# Side-chain replacements in a minibinder for a Bacteroidales radical SAM protein

The target, a radical SAM core domain-containing protein from Bacteroidales: MITRCYLEITNVCNLSCVFCPKTERAKHTLTLDEFDALTSRLEGKVKFLYFHLMGEPFLHPLLPQFVLMARHKGFVPIITTNGTLLSRRADLLDALPHKIQISLHSHEGNAKENLAGYVDEVMAFSLEAARRGCVVVLRLWNEGGHNRQNDDILNLLALHVPRPWTERHDGWRLADNLYIENDNMFEWPDLQHATYDEQEVFCYALRNQIGVLVDGTVVPCCLDHNGDIALGNLFRHSLVDILASPRARALYDGFTSHTAVESLCQRCGYSAVSKRFRK

The starting binder, 70 residues long: MTREEFVEKLKELVEKSHLDSHEYEFALESLGDDDFYDYMIKPFGQDDEEEIIQKALNFVLDNALFYTRF

Predicted complex (target, then binder):
Amino acid sequence: MITRCYLEITNVCNLSCVFCPKTERAKHTLTLDEFDALTSRLEGKVKFLYFHLMGEPFLHPLLPQFVLMARHKGFVPIITTNGTLLSRRADLLDALPHKIQISLHSHEGNAKENLAGYVDEVMAFSLEAARRGCVVVLRLWNEGGHNRQNDDILNLLALHVPRPWTERHDGWRLADNLYIENDNMFEWPDLQHATYDEQEVFCYALRNQIGVLVDGTVVPCCLDHNGDIALGNLFRHSLVDILASPRARALYDGFTSHTAVESLCQRCGYSAVSKRFRK
Amino acid sequence: MTREEFVEKLKELVEKSHLDSHEYEFALESLGDDDFYDYMIKPFGQDDEEEIIQKALNFVLDNALFYTRF
């Protein structure tokens, strides 16, 4: 059952992070009417609505309206952001999503000189959002897998919420609704990459999640940043008809038989989740 | 042990894992999914039950964090 939809409200970003894949799709930002049309076709069919796939959602001038509209339609809205525009978007504090995920490492990846000032702004927003009932996740992803740069960020965070913190899987809970998540940088799948030599793979694409690009193109997951697996267009066709298409059925049935039938999925390390379990 | 006993033990441990409400809902959905059970968390053998439970828990938590963070 599809419960999650990544709806790309804009594919424009204010950063050019080294580790972020770039899209060559035409730049667009959803109008209110476009957002209304797409969400009407998703209403009653998905529960969680993420406001991104590529791009920076905080650039969207109507972001608070989109959050409120999504809530009125029965969605649970979720936003992921690079955190660089929080002081300019205090209006979102009156229209908070269910969850905000802040990618702290993307700020450092752009050679910013004032890390302490950035963390201060992030924590001012995050503590107030968490107090108002929004789940806030501060994400710390390191290139190379070493945590040397993370120590500086964690020490700055500790100035705002003193240790000890409650340990959890791959991170900490700092306070009610406030979390840190650690992880290594991952590589987005791309048709130009080598295939993974895996005999059996499984993925939740089209089982519990879909993506909708800013032009209405339906894709099977949040990692198809170029629309390489275009299943249909939600401005023109119903979700039910798009998911019933031969290509969508072949992908779904392929993973039921532990096979990645799409070239992009054969180049995706995350479609090999069953191999991670074998150890 | 039965699937029901195995899943109930995992659910109790997930409750203690300090997931946010979004991650937690994913974890609970996964525990009720037949495909996920059969492919992702079903024990691969009948060795130590405690070891099997811990491996399944780690995998449930890895998937909840992975599939909710994007």
């Amino acid at each position: 059952m599809i419960t999650r939809c990544y709806l790309e409200i804009t594919n424009v970003c204010n950063l050019s992070c080294v580790f972020c894949p770039k899209t060559e799709r035409a730049k667009h930002t959803l109008t209110l009417d476009e957002f209304d049309a797409l969400t009407s076709r998703l209403e009653g069919k998905v529960k969680f609505l993420y406001f991104h796939l590529m791009g920076e959602p905080f650039l969207h001038p109507l972001l608070p309206q989109f959050v409120l509209m999504a809530r009125h339609k029965g969605f649970v809205p979720i936003i992921t952001t690079n955190g660089t525009l929080l002081s300019r978007r205090a209006d979102l504090l009156d229209a908070l999503p269910h969850k905000i995920q802040i990618s702290l490492h993307s700020h450092e990846g752009n050679a910013k000189e004032n890390l302490a000032g950035y963390v201060d702004e992030v924590m001012a927003f995050s503590l107030e959002a968490a107090r108002r009932g929004c789940v806030v996740v501060l994400r710390l992803w390191n290139e190379g897998g070493h945590n040397r740069q993370n120590d500086d960020i964690l020490n700055l965070l500790a100035l705002h919420v003193p240790r000890p913190w409650t340990e959890r899987h791959d991170g900490w809970r700092l306070a009610d609704n406030l979390y840190i998540e650690n992880d290594n940088m991952f590589e987005w799948p791309d048709l130009q990459h080598a295939t993974y030599d895996e005999q059996e793979v499984f993925c939740y694409a089209l089982r519990n999640q879909i993506g909708v690009l800013v032009d209405g193109t339906v894709v099977p997951c949040c990692l198809d940043h170029n629309g390489d697996i275009a299943l249909g267009n939600l401005f023109r066709h119903s979700l039910v008809d798009i998911l019933a298409s031969p290509r969508a059925r072949a992908l779904y049935d392929g993973f039921t038989s532990h096979t990645a039938v799409e070239s992009l999925c054969q180049r995706c390390g995350y479609s090999a989740v069953s191999k991670r379990f074998r150890k | 042990m039965t699937r029901e006993e195995f899943v109930e033990k995992l659910k109790e441990l997930v409750e203690k894992s300090h997931l946010d409400s979004h991650e937690y809902e994913f974890a609970l959905e996964s525990l009720g999914d037949d495909d996920f059970y059969d492919y992702m968390i079903k024990p691969f053998g009948q060795d130590d039950e405690e070891e099997i439970i811990q491996k399944a828990l780690n995998f449930v938590l890895d998937n909840a964090l992975f599939y909710t963070r994007f």

The site combined basic side chains with exposed aromatic ones. Binder helix 2 and the preceding loop faced the target's Arg4, Lys47, Lys99 and Arg168, beside a hydrophobic patch formed by Phe48, Tyr50 and Ile78. Helix 3 lay against target Phe202, Arg207 and His258. Helix 4 ran past target His169 and brought the binder's C-terminus up to target Tyr6, His52 and Trp141.

All structures and effects described here are computed predictions, plausible but not verified by measurement. In each round, replacements were made in the parent sequence, the best binder up to that point, and judged against it.

Round 1. Binder Glu23 was changed to Gly and Asp62 to Pro. Glu23 had formed a salt bridge with target Arg168, and Asp62 a hydrogen bond with target His169. The variant was predicted to bind far worse and was dropped. It could not be placed reliably on the target. Both positions were helical, so flexible glycine and proline, which lacks a backbone NH, may have undermined the fold as well as removing contacts.

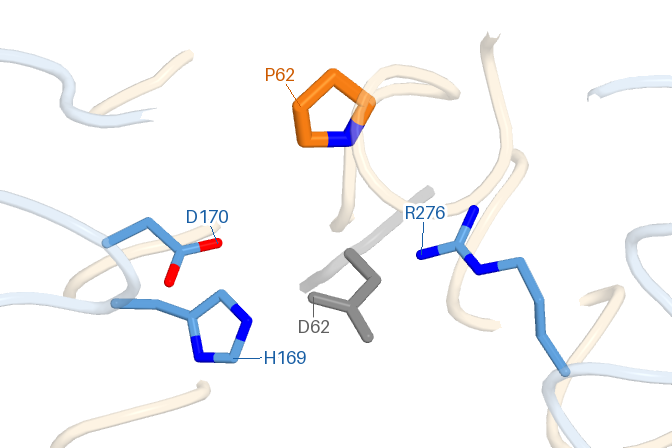
Asp62 to Pro, overlaid on the parent's pose, with the old side chain gray, the new one orange, and target His169, Asp170 and Arg276 blue. These views use one predicted model apiece and draw its polar contacts as dashes; the description keeps to bonds found in a majority of the models.

Round 2. Binder Leu61, which rested against target His169, was changed to Arg. This was expected to reduce affinity, and leucine stayed. No dependable pose emerged, although a positive charge may have been unwelcome near target Arg168.

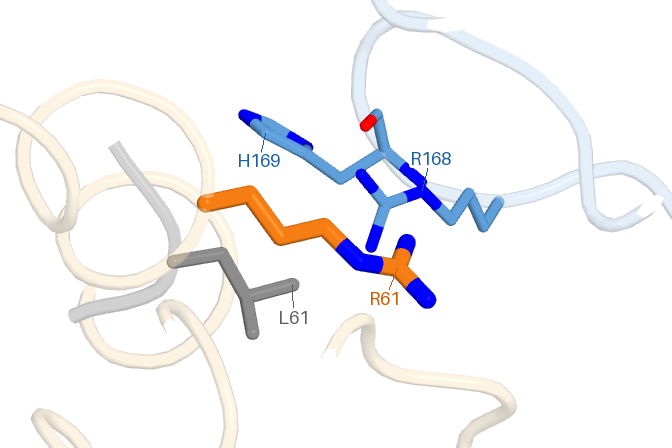
Leu61 to Arg, overlaid on the parent's pose beside target Arg168 and His169.

Round 3. Glu23 to Gln was paired with Phe26 to Met. Glu23 had bridged to target Arg168 while lying near the like-charged Glu181, and Phe26 had leaned on target Arg4. Predicted to bind better, the variant became the parent sequence. In a shifted pose, Gln23 hydrogen-bonded to both Arg168 and Glu181, while Met26 kept the Arg4 contact. An amide both donates and accepts hydrogen bonds, which probably suited these oppositely charged neighbors, though this round did not separate the two replacements.

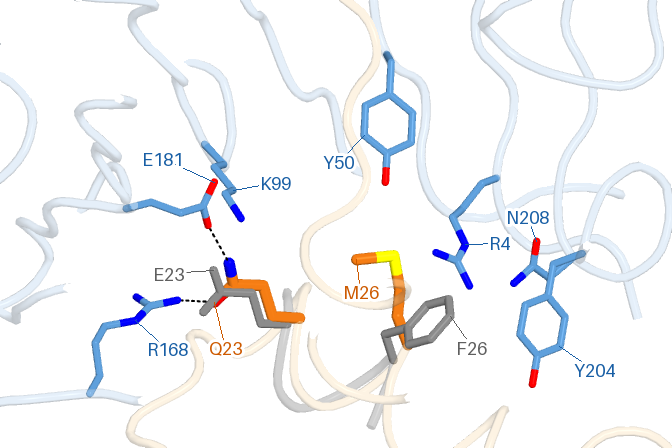
Glu23 to Gln and Phe26 to Met, with target Arg4, Arg168 and Glu181.

Round 4. Pro43 to Gln and Phe44 to Tyr altered two helix 3 residues that had no persistent target contact in the parent sequence. The pair was predicted to stabilize the complex greatly and was carried forward. Gln43 only grazed target Glu200, and Tyr44 target Phe277, too little to explain the gain. Removing proline may have steadied the helix, whose Phe36 now met target Phe202, but neither replacement was tested alone.

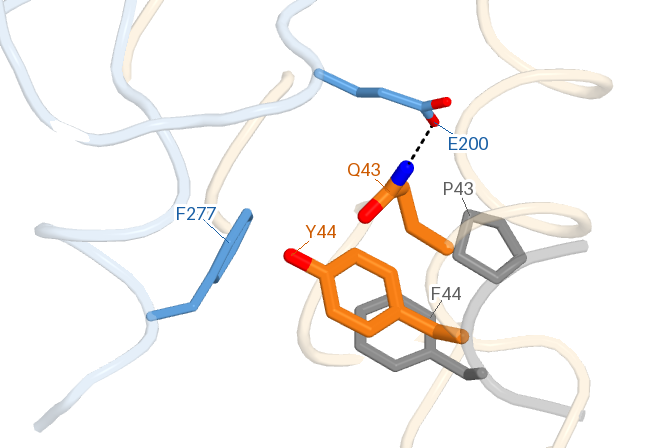
Pro43 to Gln and Phe44 to Tyr, with target Glu200 and Phe277.

Round 5. Binder Leu19 was changed to Tyr and Asp20 to Glu. Leu19 had brushed target Arg168 and Tyr179, and Asp20 had formed a salt bridge with target Lys99. Predicted binding was essentially unchanged, so neither was adopted. Tyr19 lay against Arg168 and Glu20 preserved the bridge, suggesting that this loop could accommodate either acid.

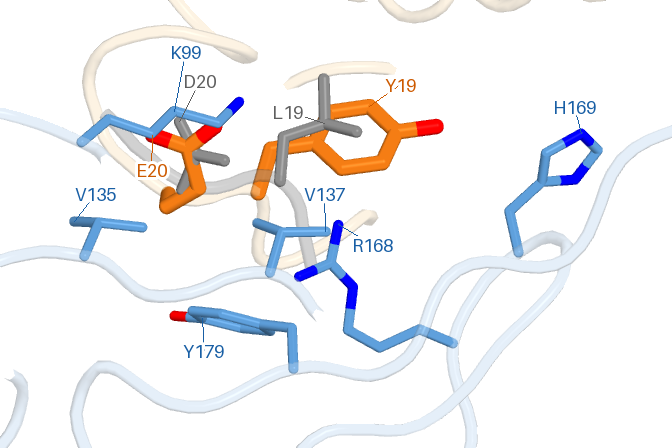
Leu19 to Tyr and Asp20 to Glu, with target Lys99, Arg168 and Tyr179.

Round 6. His18 to Leu and Asp33 to Leu affected two binder loops. His18 had touched target Thr166 and Arg168, and Asp33 target Tyr204. The variant was predicted to bind much more weakly and was set aside. Its placement was uncertain, leaving no contacts to interpret; these loops may have needed polar side chains to hold their shape.

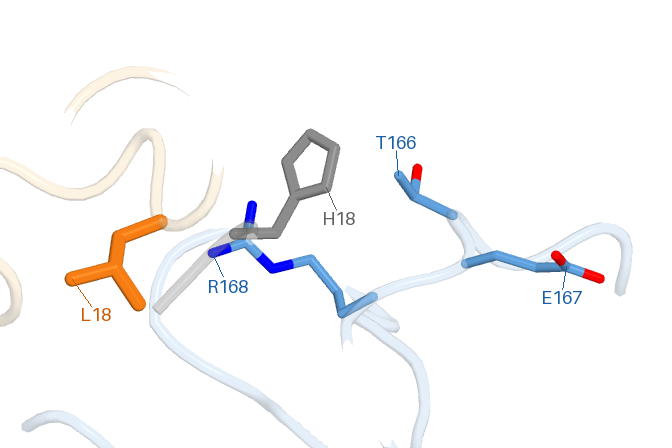
His18 to Leu, with target Thr166, Glu167 and Arg168.

Round 7. Tyr39 to Phe was combined with Asn58 to Ala. Tyr39 had nestled against target Val201, Phe202 and His258, and Asn58 against target Phe277. Affinity was expected to stay about level, and the parent sequence stood. Both new residues retained those contacts, so the tyrosine hydroxyl and asparagine amide probably contributed little.

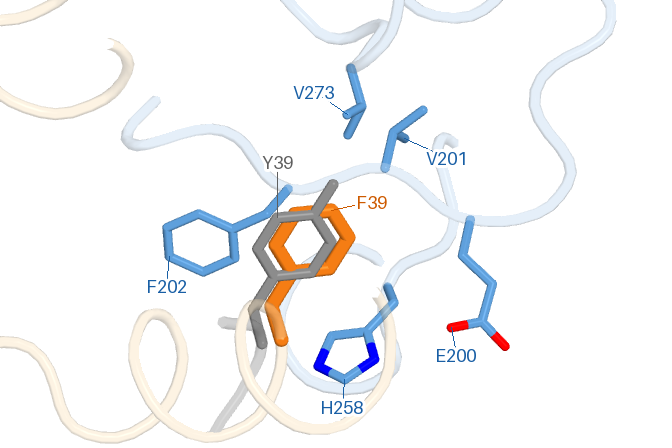
Tyr39 to Phe, with target Val201, Phe202 and His258.

Round 8. The replacements were Asp35 to Glu, Asn63 to Lys and Thr68 to Ser. On the target, Asp35 had paired with Arg207, Asn63 had hydrogen-bonded to Arg4, and Thr68 had engaged Tyr50, Gln101 and Arg139. Together they were predicted to destabilize the complex severely, and none was kept. The binder moved, leaving Glu35 and Lys63 with only glancing contacts and Ser68 with a backbone hydrogen bond to Gln101. The lost polar pairings offered a likely cause, though no single replacement could be blamed.

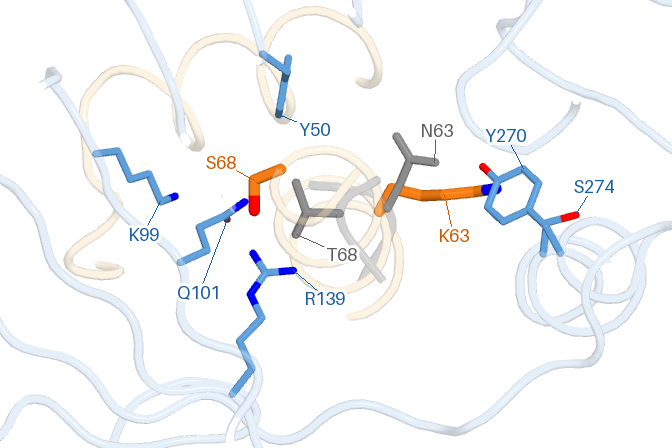
Thr68 to Ser and Asn63 to Lys, with the parent overlaid on the new pose near target Tyr50, Gln101 and Ser274.

Round 9. His18 to Gln, His22 to Glu and Tyr39 to Phe were made together. His18 had touched target Thr166 and Arg168, and Tyr39 the target's Phe202 surface. His22 had covered the hydrophobic patch and hydrogen-bonded to target Tyr50 and Lys99. The variant was predicted to bind about as well and was not adopted. Glu22 kept the patch and the Tyr50 bond while forming a salt bridge with Lys99. Gln18 and Phe39 held similar ground to their predecessors, which may explain the even result.

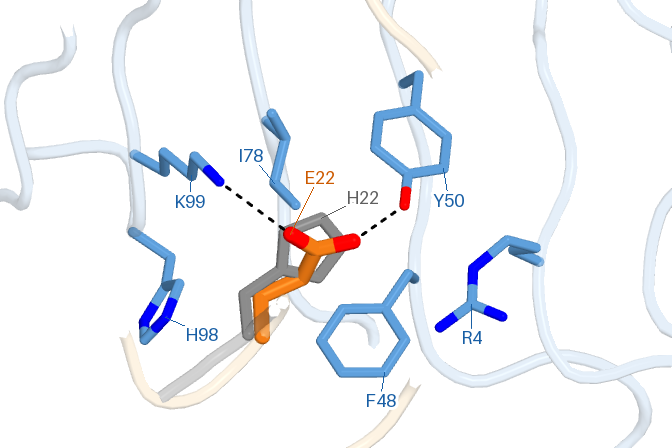
His22 to Glu, with target Phe48, Tyr50, Ile78 and Lys99.

Round 10. Binder His22, on that same patch, was changed to Ile; Asp35, paired with target Arg207, to Trp; and Tyr39, against target Phe202 and His258, to Gln. The combination was predicted to weaken binding and was discarded. Ile22 still packed but made no hydrogen bonds, Trp35 touched Arg207 without a salt bridge, and Gln39 traded some packing for a hydrogen bond to His258. Nonpolar contact apparently failed to repay the combined losses.

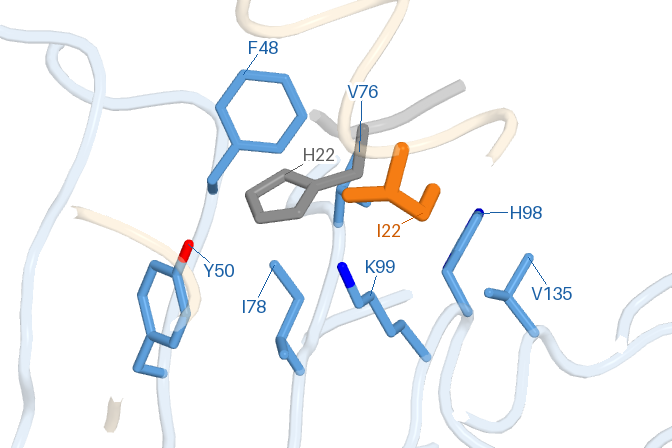
His22 to Ile, with target Phe48, Ile78, His98 and Lys99.

Round 11. Binder Met26, which lay against target Arg4 and Phe48, was returned to Phe. Little change in affinity was expected, and methionine remained. The ring contacted target Arg4 and Tyr204, seemingly an even exchange. This suggested that Gln23 had mattered more than Met26 in round 3.

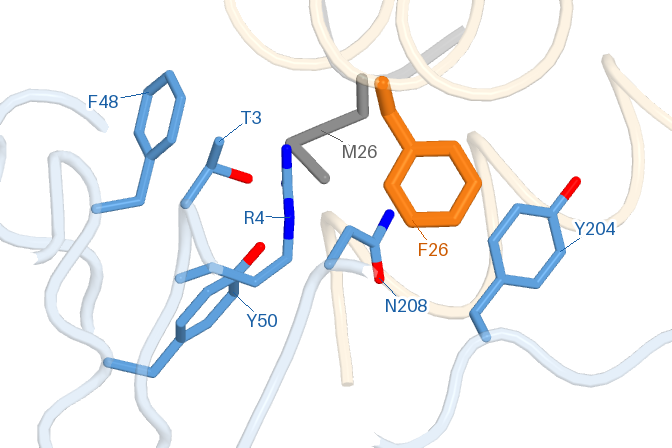
Met26 to Phe, with target Arg4, Phe48 and Tyr204.

Round 12. Binder Asp62 was changed to Asn. It had formed a salt bridge with target Arg276 but sat close to target Asp170. The replacement was expected to enhance affinity and entered the parent sequence. Asn62 hydrogen-bonded to target Arg278 and to the target backbone at Val273, Ser274 and Arg276. Exchanging carboxylate for amide probably relieved repulsion from Asp170 and supplied a hydrogen-bond donor, with almost no change in size.

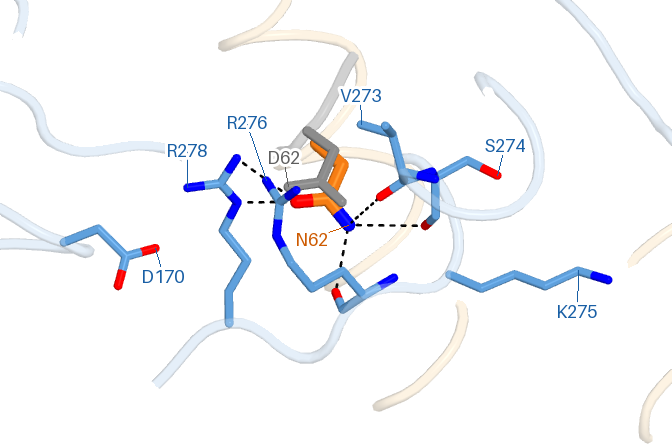
Asp62 to Asn, with target Asp170, Val273, Ser274, Arg276 and Arg278.

Round 13. Asp20 to Gln accompanied His22 to Gln. Both old residues had engaged target Lys99, and His22 had also covered the hydrophobic patch. Binding was predicted to weaken sharply, so the parent sequence was retained. In an altered pose both glutamines hydrogen-bonded to Lys99, but the salt bridge was gone and Gln22 packed only against target Phe48. Losing charge pairing and ring packing together was probably costly.

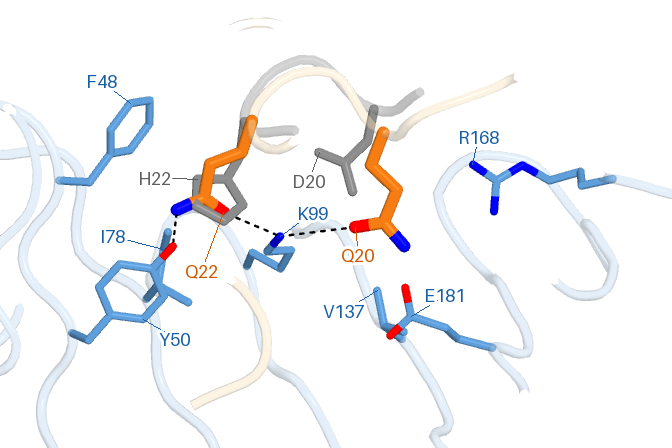
Asp20 to Gln and His22 to Gln, with target Phe48, Tyr50 and Lys99.

Round 14. Met26 to Phe was repeated, now alongside binder Asn62, with the methionine again starting against target Arg4 and Phe48. This time the variant was predicted to bind worse, and it was not kept. Phe26 reached target Arg4, Tyr204 and Asn208 as the binder shifted and its Ser21 lost a hydrogen bond to target His98. That bond had also been lost in round 11, so the contacts did not readily explain the difference.

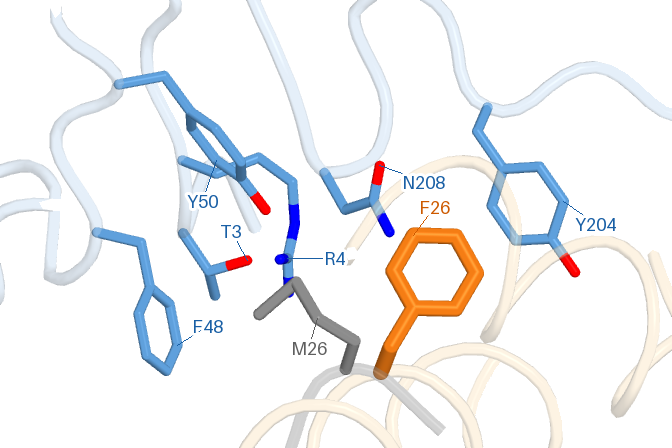
Met26 to Phe, with target Arg4, Tyr204 and Asn208.

Round 15. His22 to Tyr, Met26 to Phe and Arg69 to Ser were combined. His22 had occupied the hydrophobic patch, Met26 had touched target Arg4 and Phe48, and Arg69 had lain against target His52 and Thr80 while bridging to Glu56. The variant was predicted to bind more tightly and became the parent sequence. The pose shifted, with Tyr22 covering target Phe48, Ile78, Lys99 and Val135 and hydrogen-bonding to the His98 backbone. Phe26 met target Arg4 and Tyr204, while Ser69 hydrogen-bonded to target Lys99 and Glu181. The larger ring at 22 and small hydroxyl side chain at 69 may have suited this pose, but the credit belonged to the set.

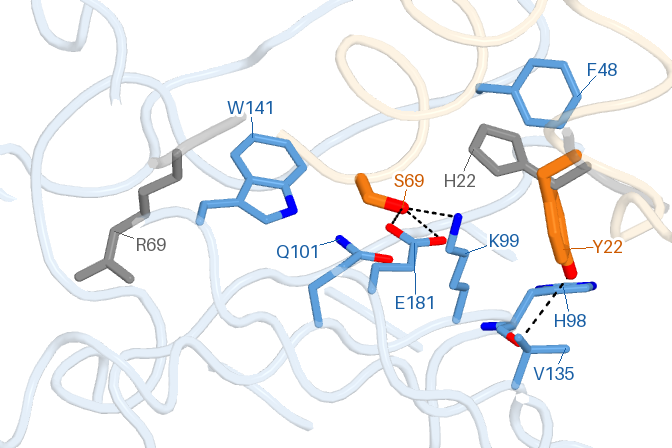
Arg69 to Ser and His22 to Tyr, with the parent overlaid on the new pose near target Phe48, His98, Lys99 and Glu181.

The round 15 variant was the best overall and was predicted to bind far better than the starting binder. It carried Tyr22, Gln23, Gln43, Tyr44, Asn62 and Ser69, with the original Phe26 restored.

Its sequence: MTREEFVEKLKELVEKSHLDSYQYEFALESLGDDDFYDYMIKQYGQDDEEEIIQKALNFVLNNALFYTSF

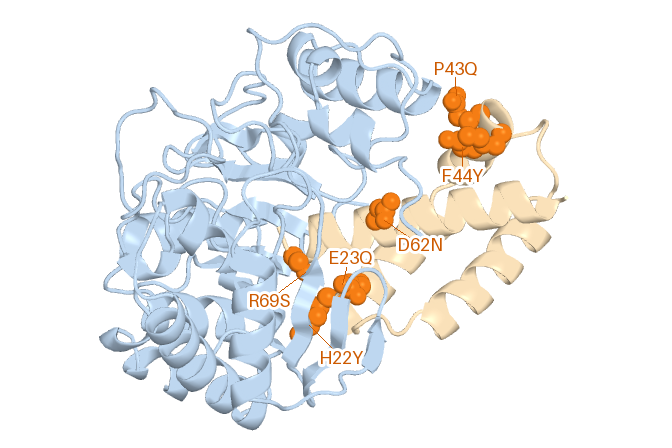
The final complex, with the target pale blue, the binder pale orange, and side chains that differ from the start as orange spheres.

Overall, the predictions favored aromatic packing bordered by well-matched polar groups. In the final model, binder Tyr22 covered the target's Phe48 patch, while binder Phe36, Tyr39 and Phe59 gathered on target Phe202. Binder Phe66, Tyr67 and Phe70 packed around target Cys222 and Leu223, with backbone hydrogen bonds securing residues 67 to 70. Either Tyr or Phe served at 39, whereas the preference at 26 depended on the rest of the sequence.

The favored binders kept acids at 20 and 35, opposite target Lys99 and Arg207, but had neutral amides at 23 and 62, where acids had lain near target Glu181 and Asp170. They also carried Gln43 with Tyr44, a pair whose large predicted benefit the contacts left unexplained. The predictions argued against Arg at 61. Less directly, since these came in combinations, they disfavored Gly or Pro in the interface helices, Leu at loop positions 18 and 33, and replacements that gave up the salt bridges at 20 and 35.